# Designing a minibinder against a cytosolic protein from Alphaproteobacteria

Target sequence: MSPAPLYTIGYEKTAQRDVIEALLQTGVKTLIDVRDRPLSRRAGFSKTILANSLAEHGISYVHLRPLGTPPEGREANKRRDWPRFWSIVDEKLITPEAEMALQQAATLAGQAPCCLLCYETDPHICHRLRVGEVLQKRHGFQMHHLFATGIAS

Starting binder: SLSPAELERLRREFKALFEALLEEYDRIVAKYGANVNGPAGLAEQRALDRKFAELIARYPDVFGEDEEPW

This is the structural model for those sequences.
């Protein structure tokens, strides 16, 4: 049996319609928002607007806030302090609330294809990479990174 | 066209107002706890999303399209 997929996507430099098209083309049924603060200056990516647009296309939206990077981690990311960034992300992901959210994400991804959402185009500088790695290691999902620009993916 | 000093002032002003909206989100989370995504919590989040959209509209061209103020 091939392992079930787990997708990730970043919305940096994208339009909402292109993100939704990438989800539809891959058969994603649930977008899992892993942002600590789900507000964005980029049009269509604040939580309630995004959830409504996804629902119009038959895609469920779930916000698992405990999987988000805390403020100190976002600051470290902006400064490119990668050791501090990953240390903060790893410490967050072992909290009781994050453990519960990881189990919820695993349950959702076991039921239908899911995609993790955060900002950065490059997953290797986004906490979603570590969330995906934990889910892959614990539950056997195979992680796939999507890119809404189409050709660049 | 804005001078460099005026642009910097507007960017600081926007960031302060946007941070206040982020603090509003934190208060909604504290108010509802585990129920933040229930109907009442979602209604407050929708109202906050509208405030955020209005804030962006008042500050056109202060930040580049790809810049997040958080």
């Amino acid at each position: 049996m091939s392992p079930a997929p787990l997708y990730t996507i970043g919305y940096e430099k994208t339009a909402q319609r292109d993100v939704i098209e990438a989800l539809l083309q891959t058969g994603v049924k649930t977008l899992i928002d892993v942002r600590d603060r789900p507000l964005s200056r980029r049009a269509g990516f604040s939580k309630t607007i995004l959830a409504n647009s996804l629902a119009e296309h038959g895609i469920s939206y779930v916000h698992l806030r405990p999987l988000g990077t805390p403020p100190e981690g976002r600051e470290a990311n902006k400064r490119r302090d990668w050791p501090r960034f990953w240390s903060i992300v790893d410490e967050k992901l072992i909290t009781p609330e994050a453990e519960m959210a990881l189990q919820q994400a695993a349950t959702l991804a076991g039921q239908a294809p899911c995609c993790l959402l955060c900002y950065e185009t490059d997953p290797h500088i986004c906490h979603r990479l570590r969330v995906g790695e934990v889910l892959q290691k614990r539950h056997g999902f195979q992680m796939h990174h999507l890119f809404a620009t189409g050709i660049a993916s | 066209s804005l001078s460099p000093a005026e642009l910097e002032r507007l960017r600081r002003e926007f960031k302060a107002l946007f941070e206040a909206l982020l603090e509003e989100y934190d208060r909604i989370v504290a108010k509802y706890g585990a129920n933040v995504n229930g109907p009442a919590g979602l209604a407050e989040q929708r109202a906050l999303d509208r405030k955020f959209a209005e804030l962006i509209a008042r500050y056109p061209d202060v930040f580049g399209e790809d810049e997040e103020p958080w």

All structures and binding effects here are computed and would need confirming by experiment.

## N37->D

The first design replaces N37, a binder loop residue that hydrogen-bonds to target K47, with aspartate. It ranks far higher than the start. D37 forms a salt bridge with K47, and this charge pairing probably outweighs a lost hydrogen bond between binder E68 and target Y11. The design becomes the parent sequence, the best so far and the base for further replacements.

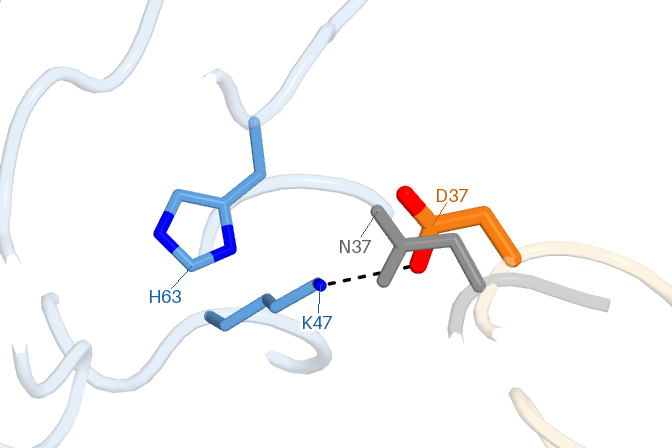
N37->D beside target K47 and H63, with the old side chain gray, the new one orange and target residues blue. These views use one predicted model apiece and draw its polar contacts as dashes; the text counts only contacts that most of the models share.

## W70->Q

The binder's last residue, W70, whose backbone hydrogen-bonds to target K78, becomes glutamine. The predicted effect is about neutral, so W70 stays. Q70 only grazes the target. Binder E68 gains a salt bridge with target K78 while binder D66 loses one with target R42, changes that may cancel.

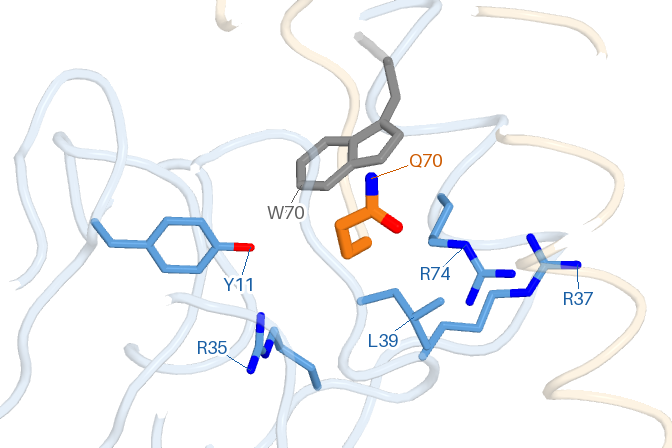
W70->Q near target Y11, R35, R37, L39 and R74, with the old binder overlaid on the new pose.

## L42->K

In the binder's second helix, L42 lightly brushes target T48. Lysine here is predicted to impair binding severely and is dropped. K42 finds no lasting partner, and binder D66 loses contact with target K13. Repulsion from nearby target K47 is a plausible cause.

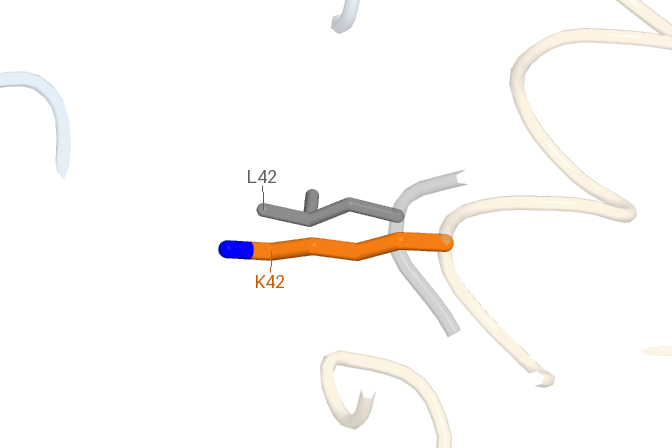
L42->K, with no target residue close enough to draw.

## Y25->V

Y25, in the binder's first helix, lies against target R37, P38 and R65 and hydrogen-bonds to H63. With valine, the design ranks lower, so tyrosine remains. V25 only skims target L39 and R65, and seems too short to span the gap.

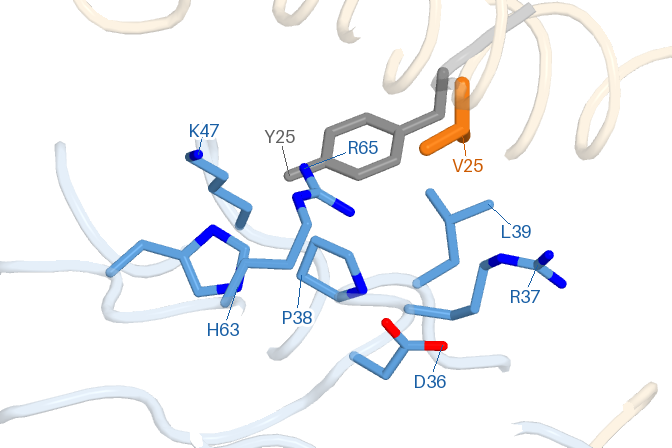
Y25->V among target R37, P38, L39, H63 and R65.

## Q45->D

Aspartate replaces binder Q45, which rests against target K47 and hydrogen-bonds to it. The predicted effect is strongly negative, and the parent sequence stands. This binder cannot be placed reliably on the target, so no contacts explain the result. An acid near a lysine evidently guarantees nothing.

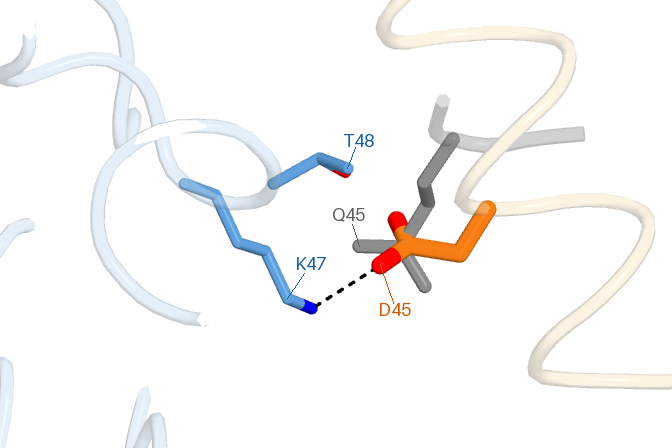
Q45->D with target K47 and T48.

## F63->A

F63, in the binder's tail, leans on target R41. Trimming it to alanine is predicted to improve binding. The backbones of binder V62 and A63 now hydrogen-bond to target R41, taking over from binder G64 and E67, and binder D49 gains contact with target I49. Removing the ring may let the tail settle better around the arginine. A63 joins D37 in the parent sequence.

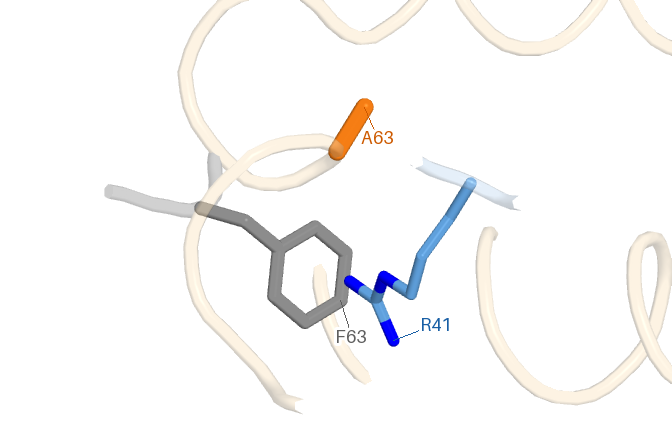
F63->A at target R41, with the old binder overlaid on the new pose.

## W70->Q alongside A63

In this parent sequence, binder W70 lies against target R74, and glutamine again replaces it. The ranking hardly moves, so W70 stays. Q70 contacts target R37, and its backbone hydrogen-bonds to that residue's backbone and to target R74. These bonds may simply compensate for the lost ring.

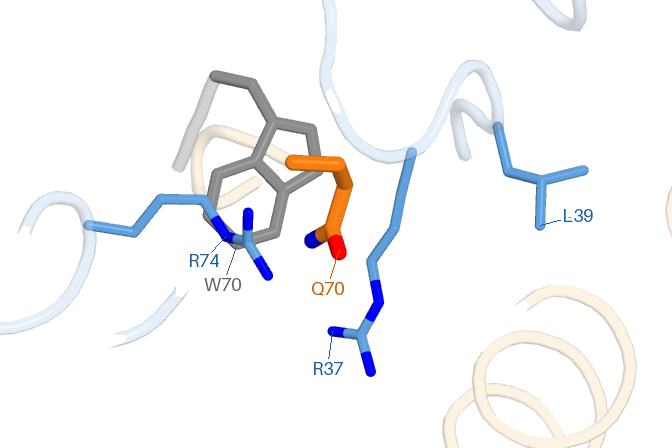
W70->Q near target R37, L39 and R74, with the old binder overlaid on the new pose.

## A53->V

Binder A53, in faint contact with target I49, becomes valine. Predicted binding is essentially unchanged, and alanine is retained. V53 does fit against I49, but the added hydrophobic contact apparently contributes little.

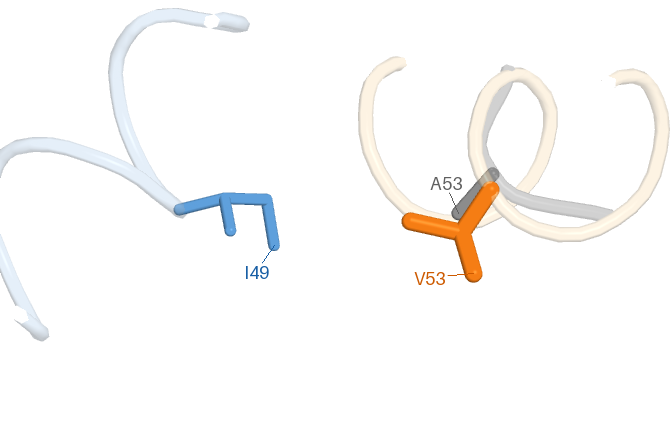
A53->V next to target I49.

## L42->R

Binder L42, now just grazing target K47, is replaced by arginine. This design ranks lower and is set aside. R42 holds no stable target contact, and binder D49 loses touch with target I49, though contacts form elsewhere. As with lysine, positive charge seems poorly suited to the neighborhood of target K47.

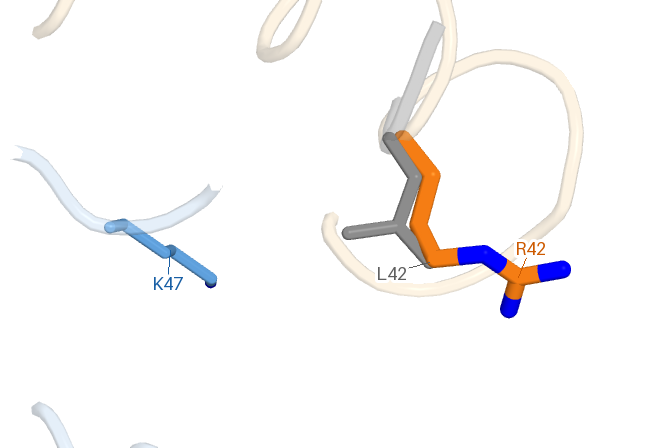
L42->R near target K47.

## Y25->E

Glutamate replaces binder Y25, which now spans target R37, P38, L39 and R65. The design ranks about level with the parent sequence, which keeps tyrosine. E25 still meets target L39 and forms a salt bridge with R65. Unlike valine, it may make up for lost ring contacts through charge pairing.

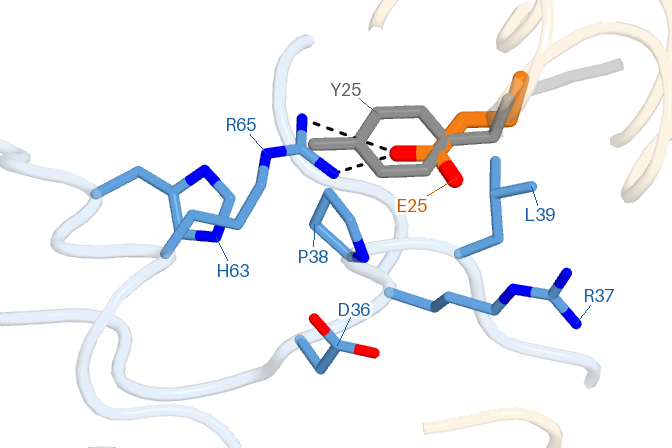
Y25->E among target R37, P38, L39 and R65.

## W70->Y

Binder W70, resting on target R74, becomes tyrosine. There is little predicted effect, and the replacement is not kept. Y70 lies against target L39 while its backbone hydrogen-bonds to R74, suggesting that the chain's end has several comparable resting places.

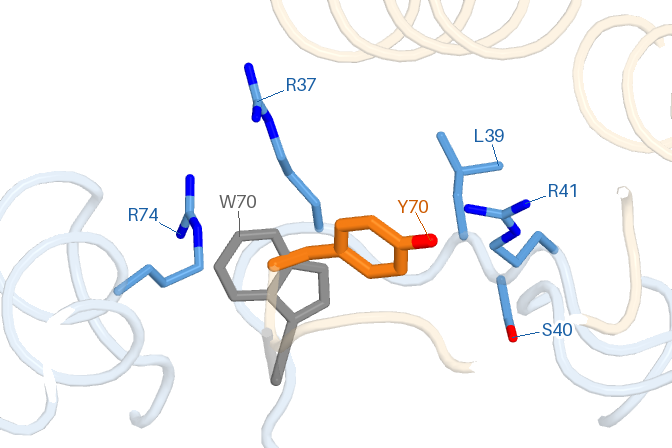
W70->Y near target R37, L39 and R74, with the old binder overlaid on the new pose.

## L48->V

Binder L48 sits against target L39. Shortening it to valine leaves the ranking much the same, so leucine stays. V48 still reaches L39, although binder Y25 loses contact with target R65. Either hydrophobic side chain appears sufficient.

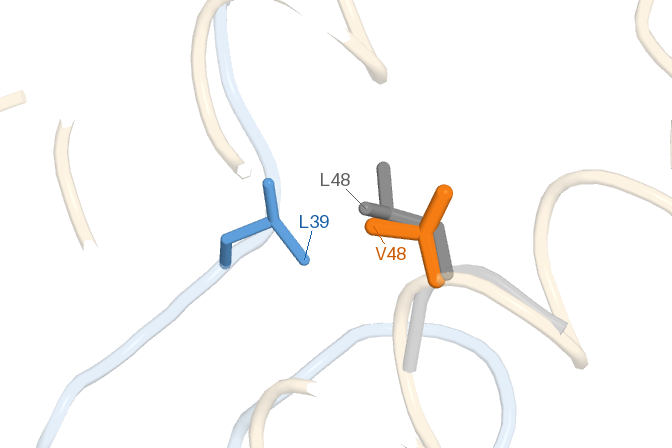
L48->V beside target L39.

## Q45->Y

Tyrosine takes the place of binder Q45, a hydrogen-bond partner of target K47. The design ranks far lower and is discarded. Y45 still lies along the lysine but loses the hydrogen bond. Together with the aspartate result, this suggests that glutamine's particular reach and amide group both matter.

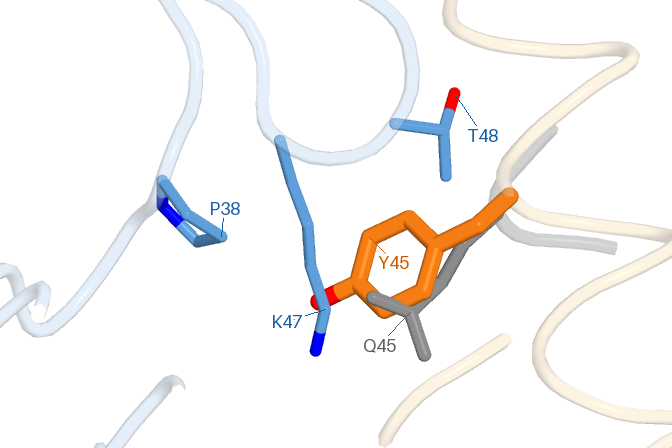
Q45->Y with target P38, K47 and T48.

## I56->E

Binder I56, which presses against target R41, becomes glutamate. The predicted effect is negative, so isoleucine remains. E56 makes only glancing contact with target S40 through A43 and forms no salt bridge. This spot probably calls for nonpolar contact with the arginine's long side chain.

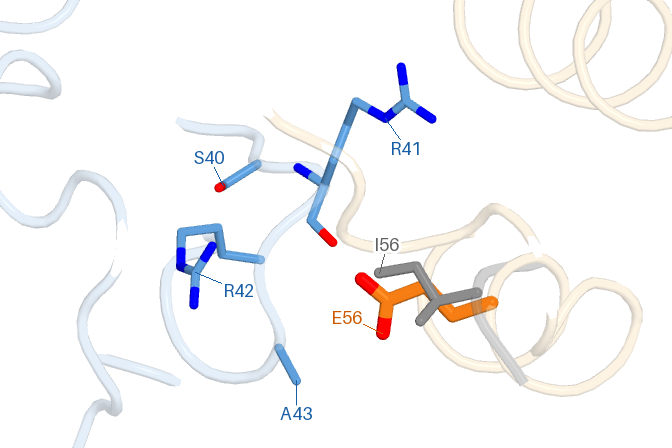
I56->E near target S40, R41, R42 and A43.

## L22->Q

Binder L22 contacts target R37 and L39. Glutamine here ranks about equally and is not adopted. Q22 keeps only the R37 contact, while binder F18 gains one with target S40. The position appears to tolerate a polar side chain of similar size.

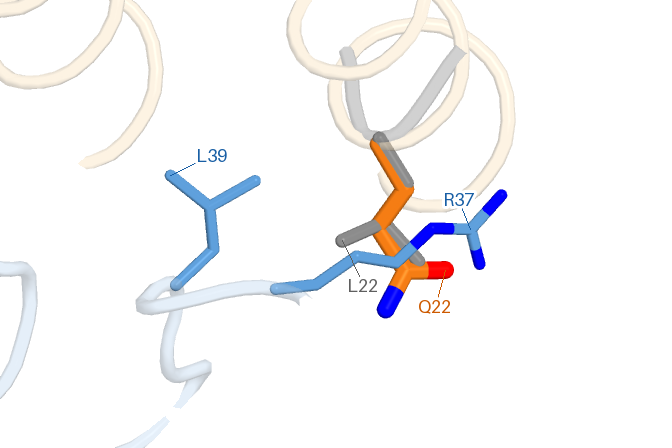
L22->Q beside target R37 and L39.

## W70->E

Next, glutamate replaces binder W70 where it meets target R74. Predicted binding scarcely changes, and the parent sequence is retained. E70 merely brushes R74, without a salt bridge. Since aromatic, amide and acidic residues fare alike, this side chain probably matters little.

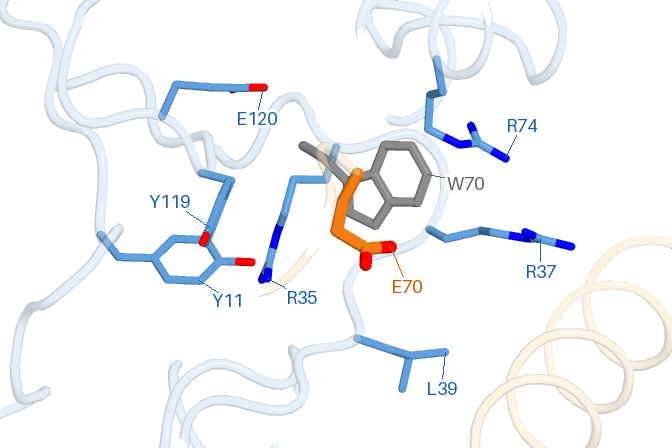
W70->E with target residues including R37, R74 and Y119.

## F52->V

F52, in the binder's second helix, rests on target L39. With valine, the design ranks higher and becomes the parent sequence. V52 keeps the L39 contact, binder F18 now reaches target L39 and S40, and the backbone of binder G64 hydrogen-bonds to target R42. The smaller side chain may let its neighbors close in.

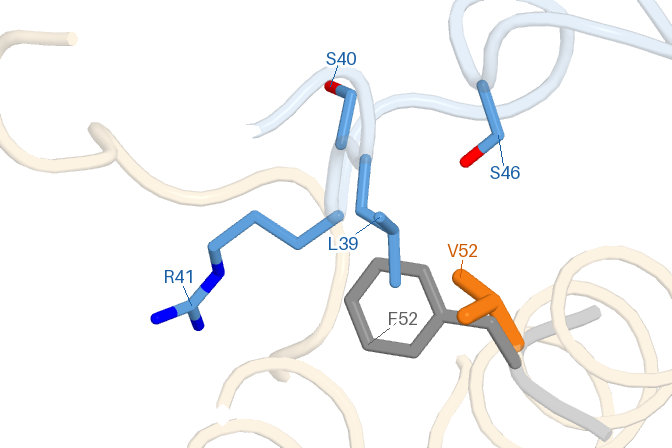
F52->V among target L39, S40, R41 and S46.

## V52->H

Binder V52, against target L39, now becomes histidine. This is predicted to impair binding greatly, so valine stays. H52 keeps the L39 contact and hydrogen-bonds to target S46 and the backbone of S40, while a backbone bond to target R41 shifts from binder A63 to G64. Burying a bulky polar ring may cost more than the new bonds return.

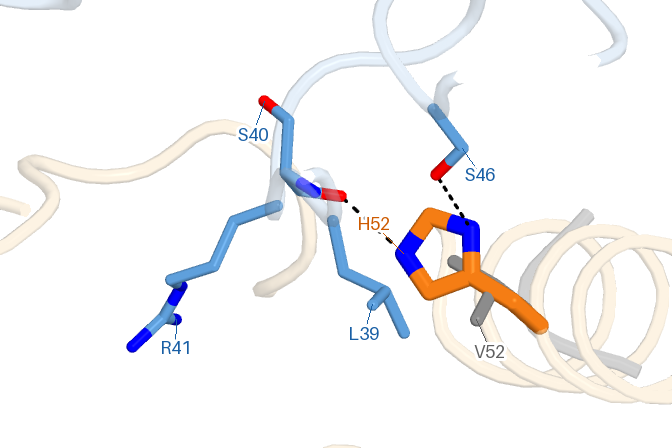
V52->H among target L39, S40, R41 and S46.

## D49->L

Binder D49 nestles against target S46, T48 and I49, hydrogen-bonding to both the side chain and backbone of T48. Leucine has a strongly negative predicted effect and is rejected. L49 touches target L39, K47 and T48, but its side chain cannot hydrogen-bond, and binder Q45 and R46 also lose contacts. Aspartate likely anchors this stretch of helix.

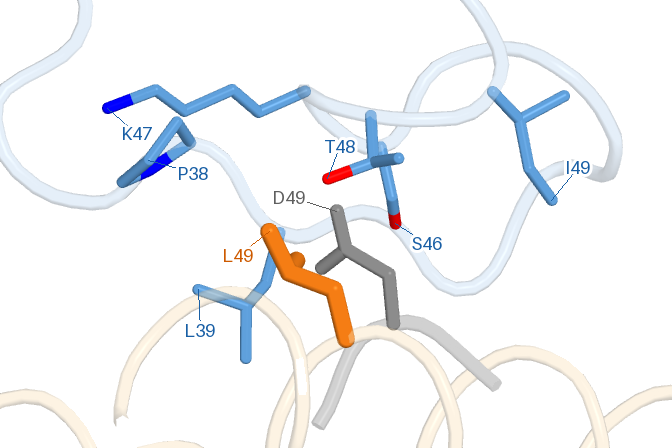
D49->L with target L39, S46, K47, T48 and I49.

## N37->D + F52->V + F63->A

The best design overall carries these three replacements. It ranks far higher than the start, and its interface is predicted with confidence.

Final binder: SLSPAELERLRREFKALFEALLEEYDRIVAKYGANVDGPAGLAEQRALDRKVAELIARYPDVAGEDEEPW

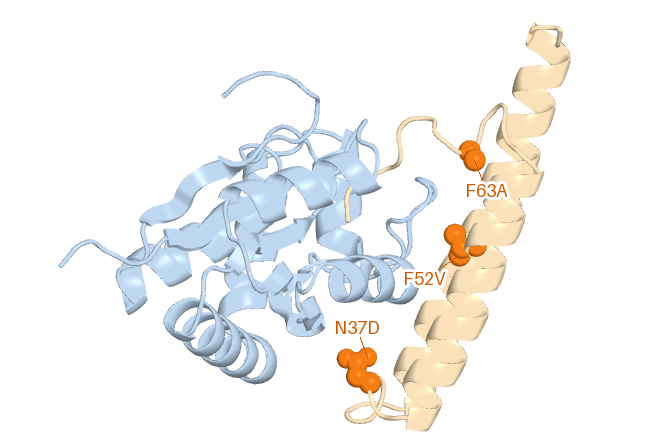
The final complex, with the target pale blue, the binder pale orange and the side chains changed from the start as orange spheres.

## What this target wants from a binder

Around target K47 and T48, the predictions favor precise polar partners on the binder: aspartate at 37 for a salt bridge, and glutamine at 45 and aspartate at 49 for hydrogen bonds. They disfavor aspartate or tyrosine at 45, leucine at 49 and positive charge at 42.

Along the target loop from R37 to A43, they favor nonpolar contact from binder F14, F18, L48, V52 and I56. Binder position 52 does best with compact valine, ahead of phenylalanine or histidine, and an acid at 56 is worth avoiding despite the target's nearby arginines. Binder D26 pairs with target R37, while position 25 appears to need the reach of tyrosine or glutamate.

In the binder's tail, the predictions prefer a small residue at 63, with the backbone hydrogen-bonding to target R41 and R42. Binder positions 22, 48, 53 and 70 tolerate the replacements tried.